Mutating a nanobody against a bacterial plasmid stabilization protein

A single phenylalanine marks the binding site on this target, a bacterial plasmid stabilization protein. It sits in a loop, beside helices that mix leucines and alanines with polar and charged side chains.

The target sequence is: MGYSLIFTDAYNQRAARWLRRHPDLRTQYLRTLQILQTNPYHPSLRLHVLSGKLQGIYAISINLSYRITLEFLIEDKQIIPINIGSHDVVY

The starting binder, a nanobody of 121 residues, is: EVQLVESGGGVVQPGRSLRLSCAASGFLIILYNMHWVRQAPGKGLEWIGNINVLLQTNYNPSLKSLVTISRDDSTNTLYLQMNSLRAEDTAIYYCARAIYAGRGGYYLDYWGKGTLVTVSS

Here is the predicted structure of the unmutated complex.
Amino acid sequence: MGYSLIFTDAYNQRAARWLRRHPDLRTQYLRTLQILQTNPYHPSLRLHVLSGKLQGIYAISINLSYRITLEFLIEDKQIIPINIGSHDVVY
Amino acid sequence: EVQLVESGGGVVQPGRSLRLSCAASGFLIILYNMHWVRQAPGKGLEWIGNINVLLQTNYNPSLKSLVTISRDDSTNTLYLQMNSLRAEDTAIYYCARAIYAGRGGYYLDYWGKGTLVTVSS
Repeated sequence: MGYSLIFTDAYNQRAARWLRRHPDLRTQYLRTLQILQTNPYHPSLRLHVLSGKLQGIYAISINLSYRITLEFLIEDKQIIPINIGSHDVVY
Repeated sequence: EVQLVESGGGVVQPGRSLRLSCAASGFLIILYNMHWVRQAPGKGLEWIGNINVLLQTNYNPSLKSLVTISRDDSTNTLYLQMNSLRAEDTAIYYCARAIYAGRGGYYLDYWGKGTLVTVSS
């Protein structure tokens, strides 16, 4: 079961800033996205829904420090990343 | 500003191979779907293929056995490897960046100026 990842201009600007600050994490970033496309429920992603002002938004882990927030459009089998960064930056 | 600069074109003999480069500036190539497109003299644009953010490639079925697209994220460069070149492969070769435009899918928003490949004996 696979999903389409949709990368918006807003996300790409945020991801560009993050990737420029963390060039050593490019491989882990790509691996995380490959797992997300294949199985967003894979345990390594720690997929969970957010609450409060981010209600209805999901988050996954790149590693212990960094997360990607996303919209999860089940009917269209689409995932739309929103933001990337540390816990304080994305939440 | 976004720039795409193709290089590596020239005159080659039939049956030979050629590798084209596309140097990107103003954005990180790792974040975008990147495409190669060509235009033979007097013809319309022909899509060659793409490489997406996840390194998955798709090719025009008529060219699939002859071409390979790759990228190097550290040098921000896209590549097109072409094998067994024929006279009909003579064209201007362009690289282009895709953006997501809603339900209409991806559109090519920035193009290079192109590099000419001439396949001639």

Every structure and change in binding described here is computed, not measured. Residues are numbered sequentially along each chain, without an antibody scheme. Each candidate is made from the best design so far, the incumbent, and compared with it.

At the start, the binder's CDR1 loop lies against the target's helices. CDR2 meets that phenylalanine, F7, along with target L33, Q34 and Q37, while CDR3 touches target I6.

Predicted affinity after V53L and L54M, both in CDR2, stands far below that of the incumbent. Binder V53 originally rests on target F7, while L54 lies against target L33, Q34 and Q37, with a backbone hydrogen bond to Q34. The candidate has no reliable bound structure. Both replacements are hydrophobic, so shape may be the trouble, but neither can be blamed alone.

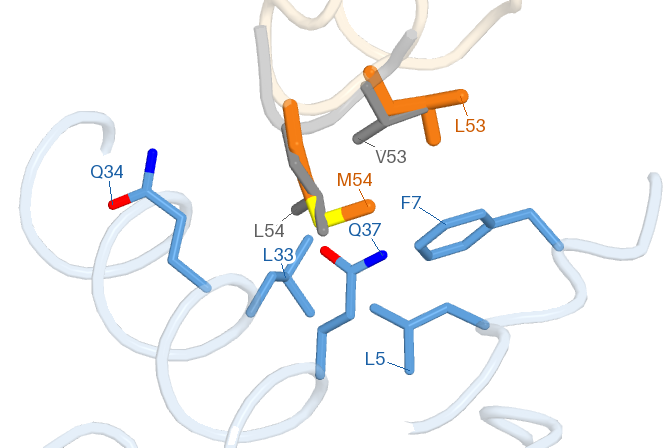
V53L and L54M near target F7, L33, Q34 and Q37, with old side chains gray, new ones orange and target residues blue. Dashes in these pictures mark polar contacts in a single prediction; the text goes by what most predictions agree on, which may be fewer bonds.

V53I is evaluated on its own, and the predicted effect is strongly unfavorable. Isoleucine adds just one carbon to the valine that meets target F7, yet the binder can no longer be placed with confidence. The space beside that ring probably has little room to spare.

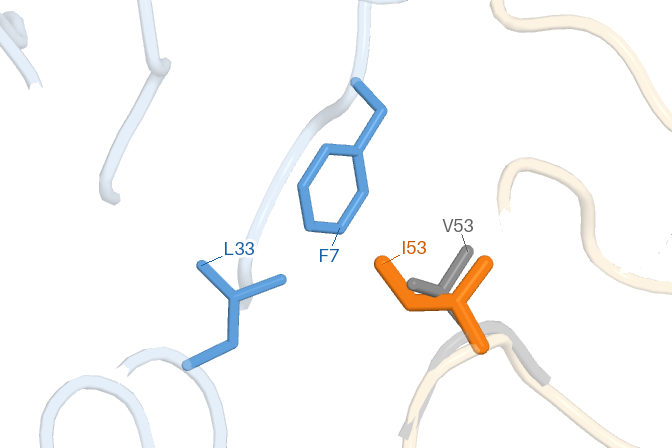
V53I beside target F7 and L33.

If L28F in CDR1 and I99T in CDR3 are introduced, the computed verdict is improvement. Binder F28 keeps the leucine's contacts with target A16 and L19 and adds R20, whose long side chain can lie along a ring. Position 99 gives up a glancing contact with target D9, and binder L55 replaces I30 against target L30. The gain cannot be divided between the mutations, and both pass into the new incumbent.

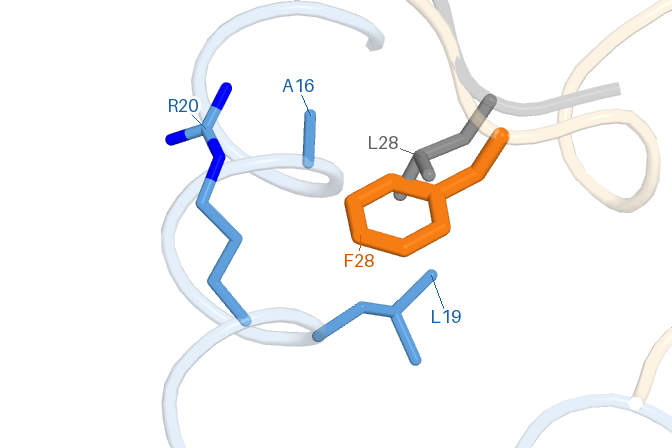
L28F with target A16, L19 and R20.

Per the model, binding after L54S moves sharply downward. Serine is small and polar, and likely cannot cover target L33 and the carbon stems of Q34 and Q37 as leucine does. No dependable complex emerges, and leucine stays.

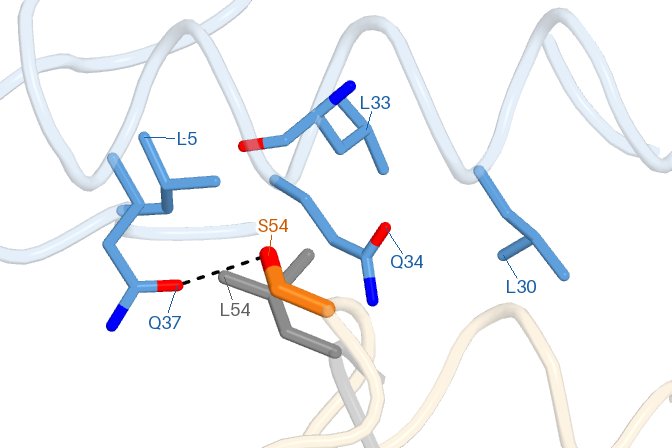
L54S among target L30, L33, Q34 and Q37.

The F28D candidate's predicted affinity is much lower than the incumbent's. Where the ring spans target A16, L19 and R20, aspartate only grazes A16, and binder L31 loses target Y29. A new hydrogen bond from binder Y106 to the backbone of target F7 does not compensate. Despite the nearby arginine, this patch appears to prefer nonpolar cover to a negative charge.

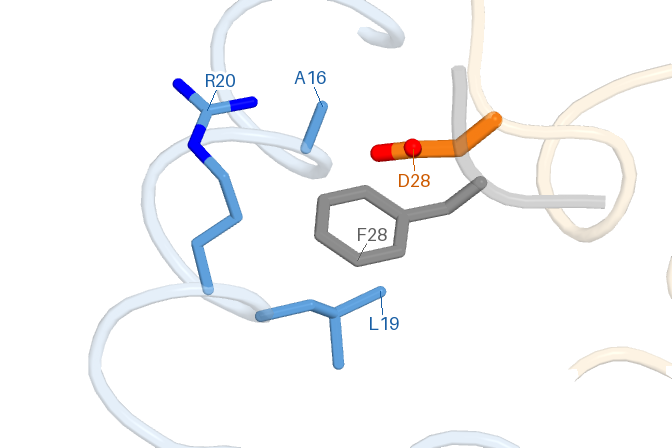
F28D facing target A16, L19 and R20.

The Y100S candidate, modelled in complex with the target, is seemingly a stronger binder. In CDR3, tyrosine leans on target I6, whereas serine settles against target T8 and D9 and hydrogen bonds to D9. Binder A101 gains a backbone-to-backbone hydrogen bond with target F7, and binder R103 reaches D9, although binder Y32 leaves target N12. The smaller side chain plausibly lets the two backbones approach and pair. Y100S joins the incumbent.

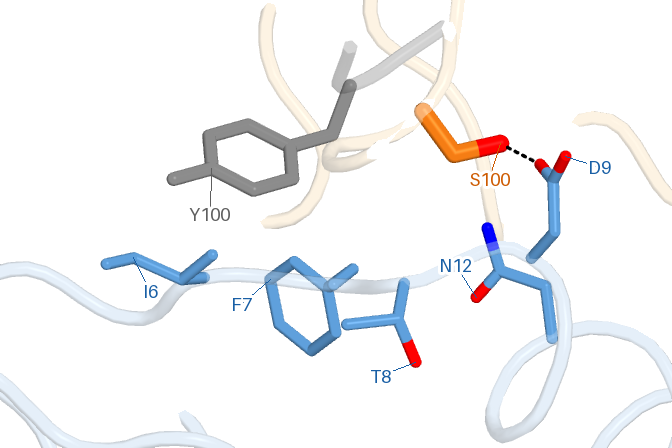
Y100S alongside target I6, F7, T8, D9 and N12.

Computed affinity after L31G in CDR1 and S100F in CDR3 stands far below that of the incumbent. Glycine removes the side chain that nestles among target A15, A16, L19 and Y29, while phenylalanine lacks the hydroxyl that bonds to target D9. Either loss could matter, and the bound arrangement is too uncertain to say more.

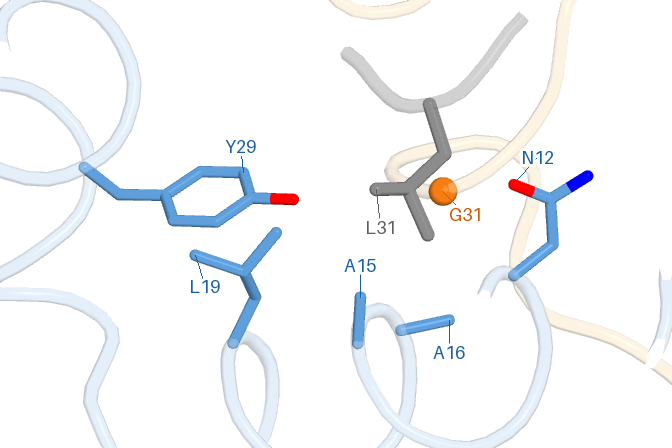
L31G amid target A15, A16, L19 and Y29.

L31V and S100Y are evaluated together, and the computed call is strongly unfavorable. Valine touches target N12, A15 and A16, with a backbone hydrogen bond to N12, but misses leucine's partners L19 and Y29. Tyrosine returns to target I6 at the expense of T8 and D9. Among other shifts, binder F28 loses target L19 and binder L54 loses its bond to target Q34. Undoing Y100S probably costs something, and valine's shorter reach may add to it.

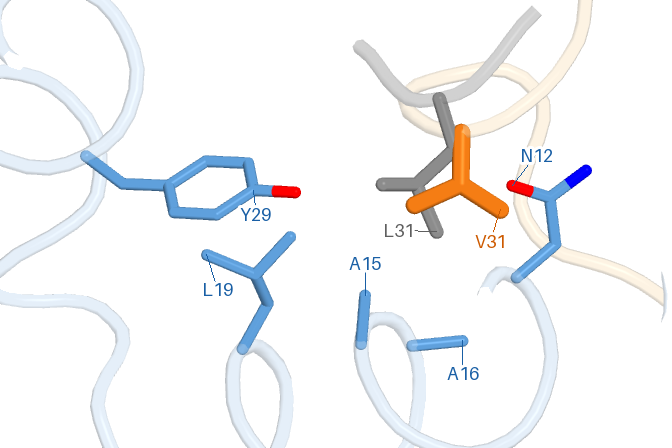
L31V with target N12, A15, A16, L19 and Y29.

If I30K is introduced in CDR1, the predicted verdict is severe impairment. The incumbent's isoleucine lies against target R26 and Y29. Lysine would bring a positive charge near that arginine and give up compact nonpolar packing, a plausible explanation that cannot be checked because the candidate finds no convincing placement.

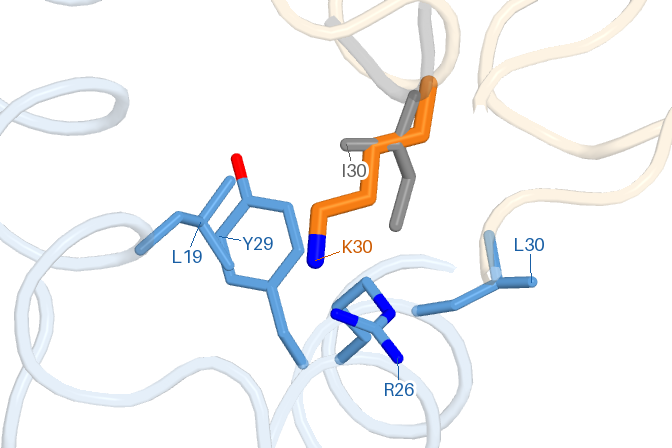
I30K laid onto the incumbent's pose, near target R26, Y29 and L30.

Modelled binding after L54Y moves steeply downward. Tyrosine keeps target L33, Q37 and the backbone bond to Q34, and even reaches target L5. However, its packing against Q34 goes, as do the hydrogen bond from binder Q56 to target Q37 and the packing of binder S100 against target D9. The ring may be too bulky to fit without disturbing its surroundings.

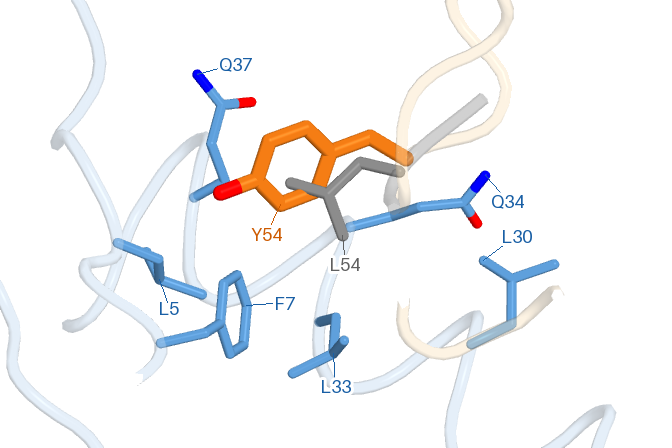
L54Y among target L5, L33, Q34 and Q37.

With L54F and Q56M in CDR2, expected affinity is much lower than the incumbent's. Phenylalanine puts another ring where leucine meets target L33, Q34 and Q37, and methionine cannot reproduce glutamine's hydrogen bond to Q37. No trustworthy complex results. Crowding at 54 would agree with L54Y, though this pair does not isolate it.

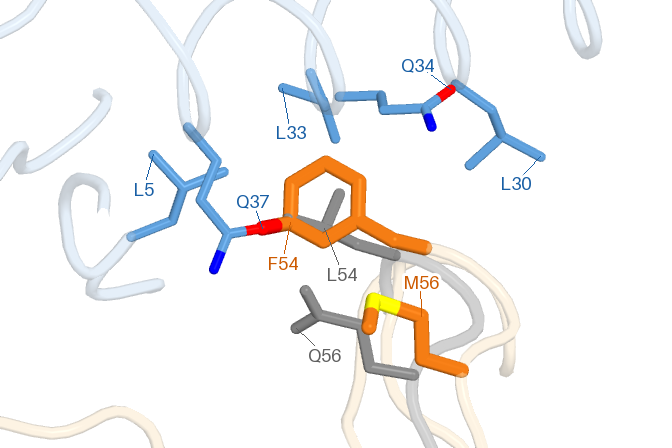
L54F and Q56M beside target L33, Q34 and Q37.

The F28L candidate, modelled on the target, seems about equal to the incumbent as a binder. Leucine now reaches the same target residues as phenylalanine: A16, L19 and R20. Binder I30 regains target L30, while binder S100 loses its packing against target D9. A ring at 28 thus looks dispensable here, and the earlier gain may owe something to I99T or to the different background. The incumbent keeps F28.

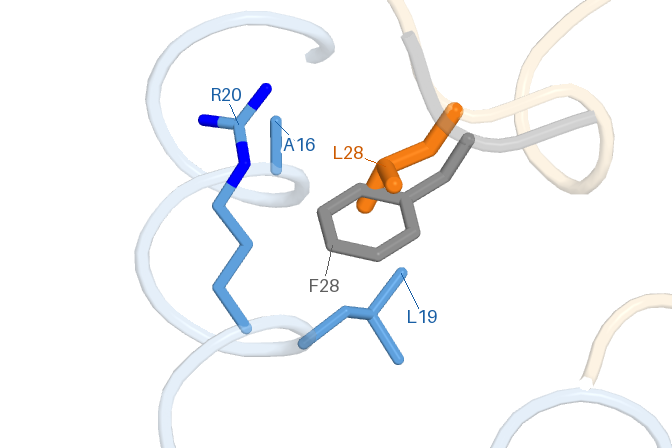
F28L against target A16, L19 and R20.

Predicted affinity after I30Q stands far below that of the incumbent. Glutamine touches target L19 instead of R26 and Y29. The change also reaches CDR3, where binder A101 loses its backbone bond with target F7, and binder S100 and R103 stop packing against target D9. Since neutral glutamine fares poorly too, lysine's charge is unlikely to be the whole story, and position 30 seems to need hydrophobic character.

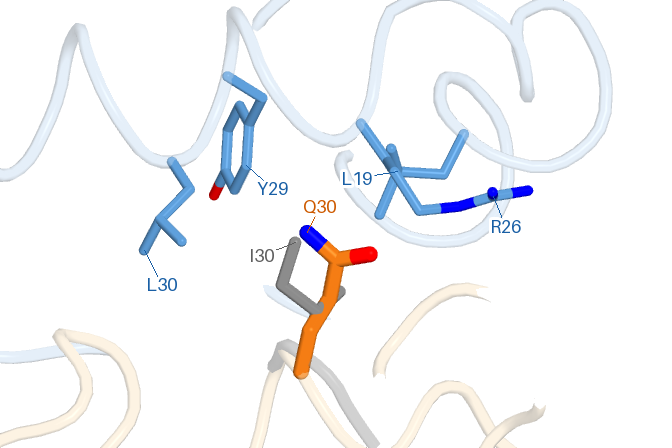
I30Q with target L19, R26, Y29 and L30.

F28Y and L31Y are assessed as a pair, and the predicted effect is highly unfavorable. The original CDR1 residues share target A16 and L19, so the mutations bring two hydroxyls and extra bulk to one largely nonpolar patch. Crowding at 31 is a reasonable guess, but there is no reliable structure and neither mutation is tested alone.

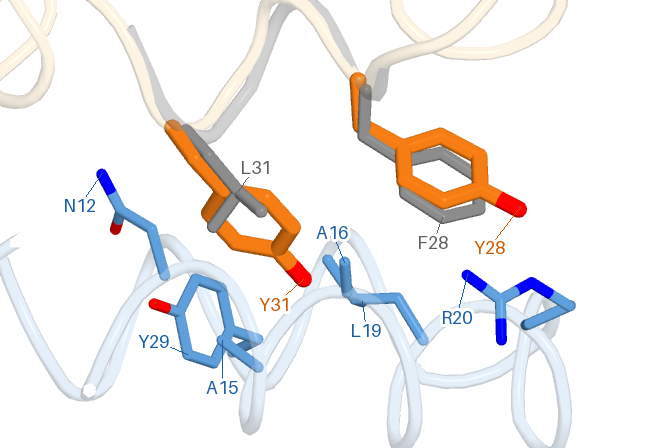
F28Y and L31Y laid onto the incumbent's pose, near target A16, L19, R20 and Y29.

If I29V in CDR1 and L54I in CDR2 are introduced, the modelled verdict is improvement. Binder position 29 makes no lasting target contact before or after. I54 retains target L33, Q34, Q37 and the backbone bond to Q34, and adds target L30, although binder Q56 loses its bond to Q37. Isoleucine offers leucine's size with different branching, which may suit this helix, but an indirect contribution from V29 remains possible. Both mutations enter the incumbent.

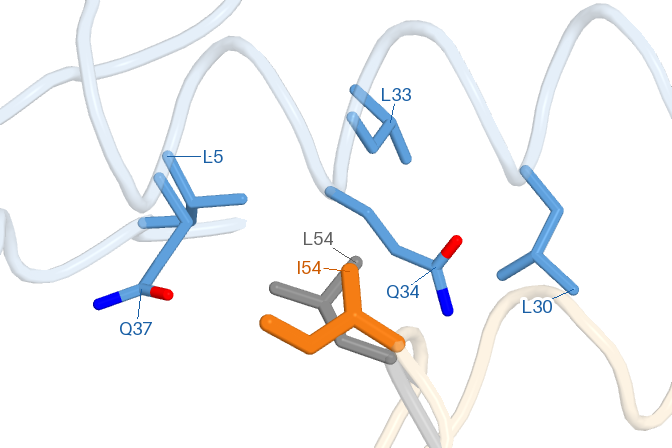
L54I against target L30, L33, Q34 and Q37.

Per the model, binding after L55H in CDR2 moves downward. Histidine touches target L30 just as leucine does, and binder I30 gains target R26, so the contacts do not explain the decline. A polar ring may simply be a poorer partner for the target's leucine. L55 stays.

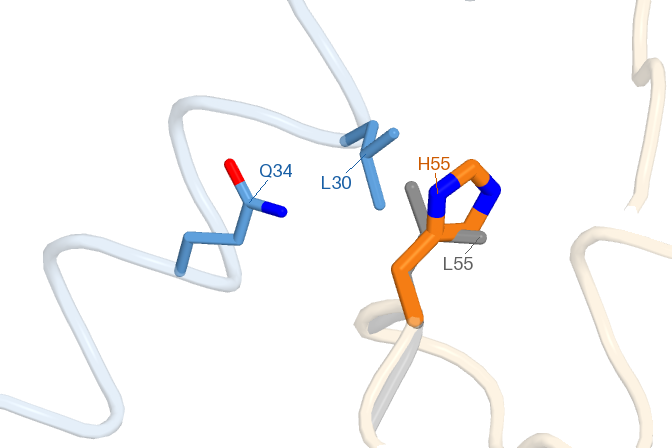
L55H near target L30 and Q34.

With F28W and I54L, computed affinity is much lower than the incumbent's. Tryptophan keeps target A16 and R20 and hydrogen bonds to the A16 backbone, but loses L19. Leucine at 54 gives up target L30, while binder Q56 recovers its bond to target Q37. The added hydrogen bonds apparently fail to repay the lost hydrophobic contacts, though each mutation's share is unknown.

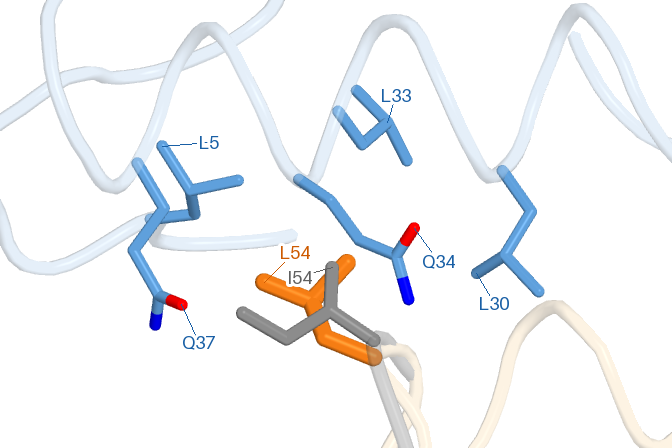
I54L among target L30, L33, Q34 and Q37.

The candidate carrying F28W and S100H, modelled with the target, is seemingly a far weaker binder. In the incumbent, F28 covers target A16, L19 and R20, and S100 sits against target T8 and D9, its hydrogen bond now going to target N12. Both replacements are larger and may not fit, but no credible complex is available to separate their effects.

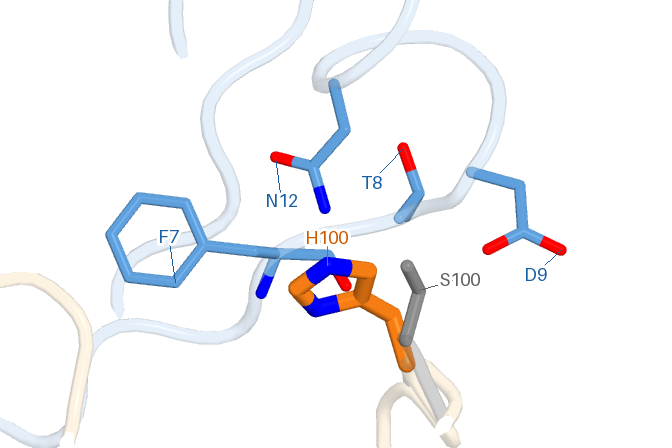
S100H beside target F7, T8, D9 and N12.

The best design overall carries L28F, I29V, L54I, I99T and Y100S. It is predicted to bind far better than the start, and its interface is modelled with confidence.

Its sequence is: EVQLVESGGGVVQPGRSLRLSCAASGFFVILYNMHWVRQAPGKGLEWIGNINVILQTNYNPSLKSLVTISRDDSTNTLYLQMNSLRAEDTAIYYCARATSAGRGGYYLDYWGKGTLVTVSS

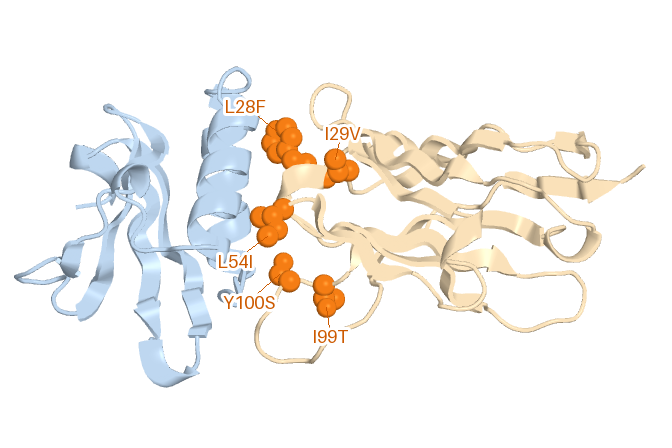
The whole final complex, with the target pale blue, the binder pale orange and side chains that differ from the start as orange spheres.

Against the target's helices, the predictions favor closely fitted hydrophobic side chains. In CDR1, that means phenylalanine or leucine at 28 over target A16, L19 and R20, and isoleucine at 30 against target Y29. Leucine at 31 spans target A15, A16, L19 and Y29 and makes a backbone bond to N12, though its replacements are tested only in pairs. In CDR2, they favor valine at 53 on target F7, leucine at 55 on target L30, and a medium-sized branched residue at 54 against target L33, Q34 and Q37, with isoleucine in the best design.

At the target's loop, the predictions favor small, polar serine over tyrosine at binder position 100, accompanied by backbone pairing between binder A101 and target F7. They argue against charged or polar replacements at binder positions 28, 30, 54 and 55, extra bulk at 53, and rings at 54. Tryptophan at 28 is also suspect, on evidence from paired mutations only. An added hydrogen bond is no assurance of better predicted binding here if hydrophobic packing is lost along the way.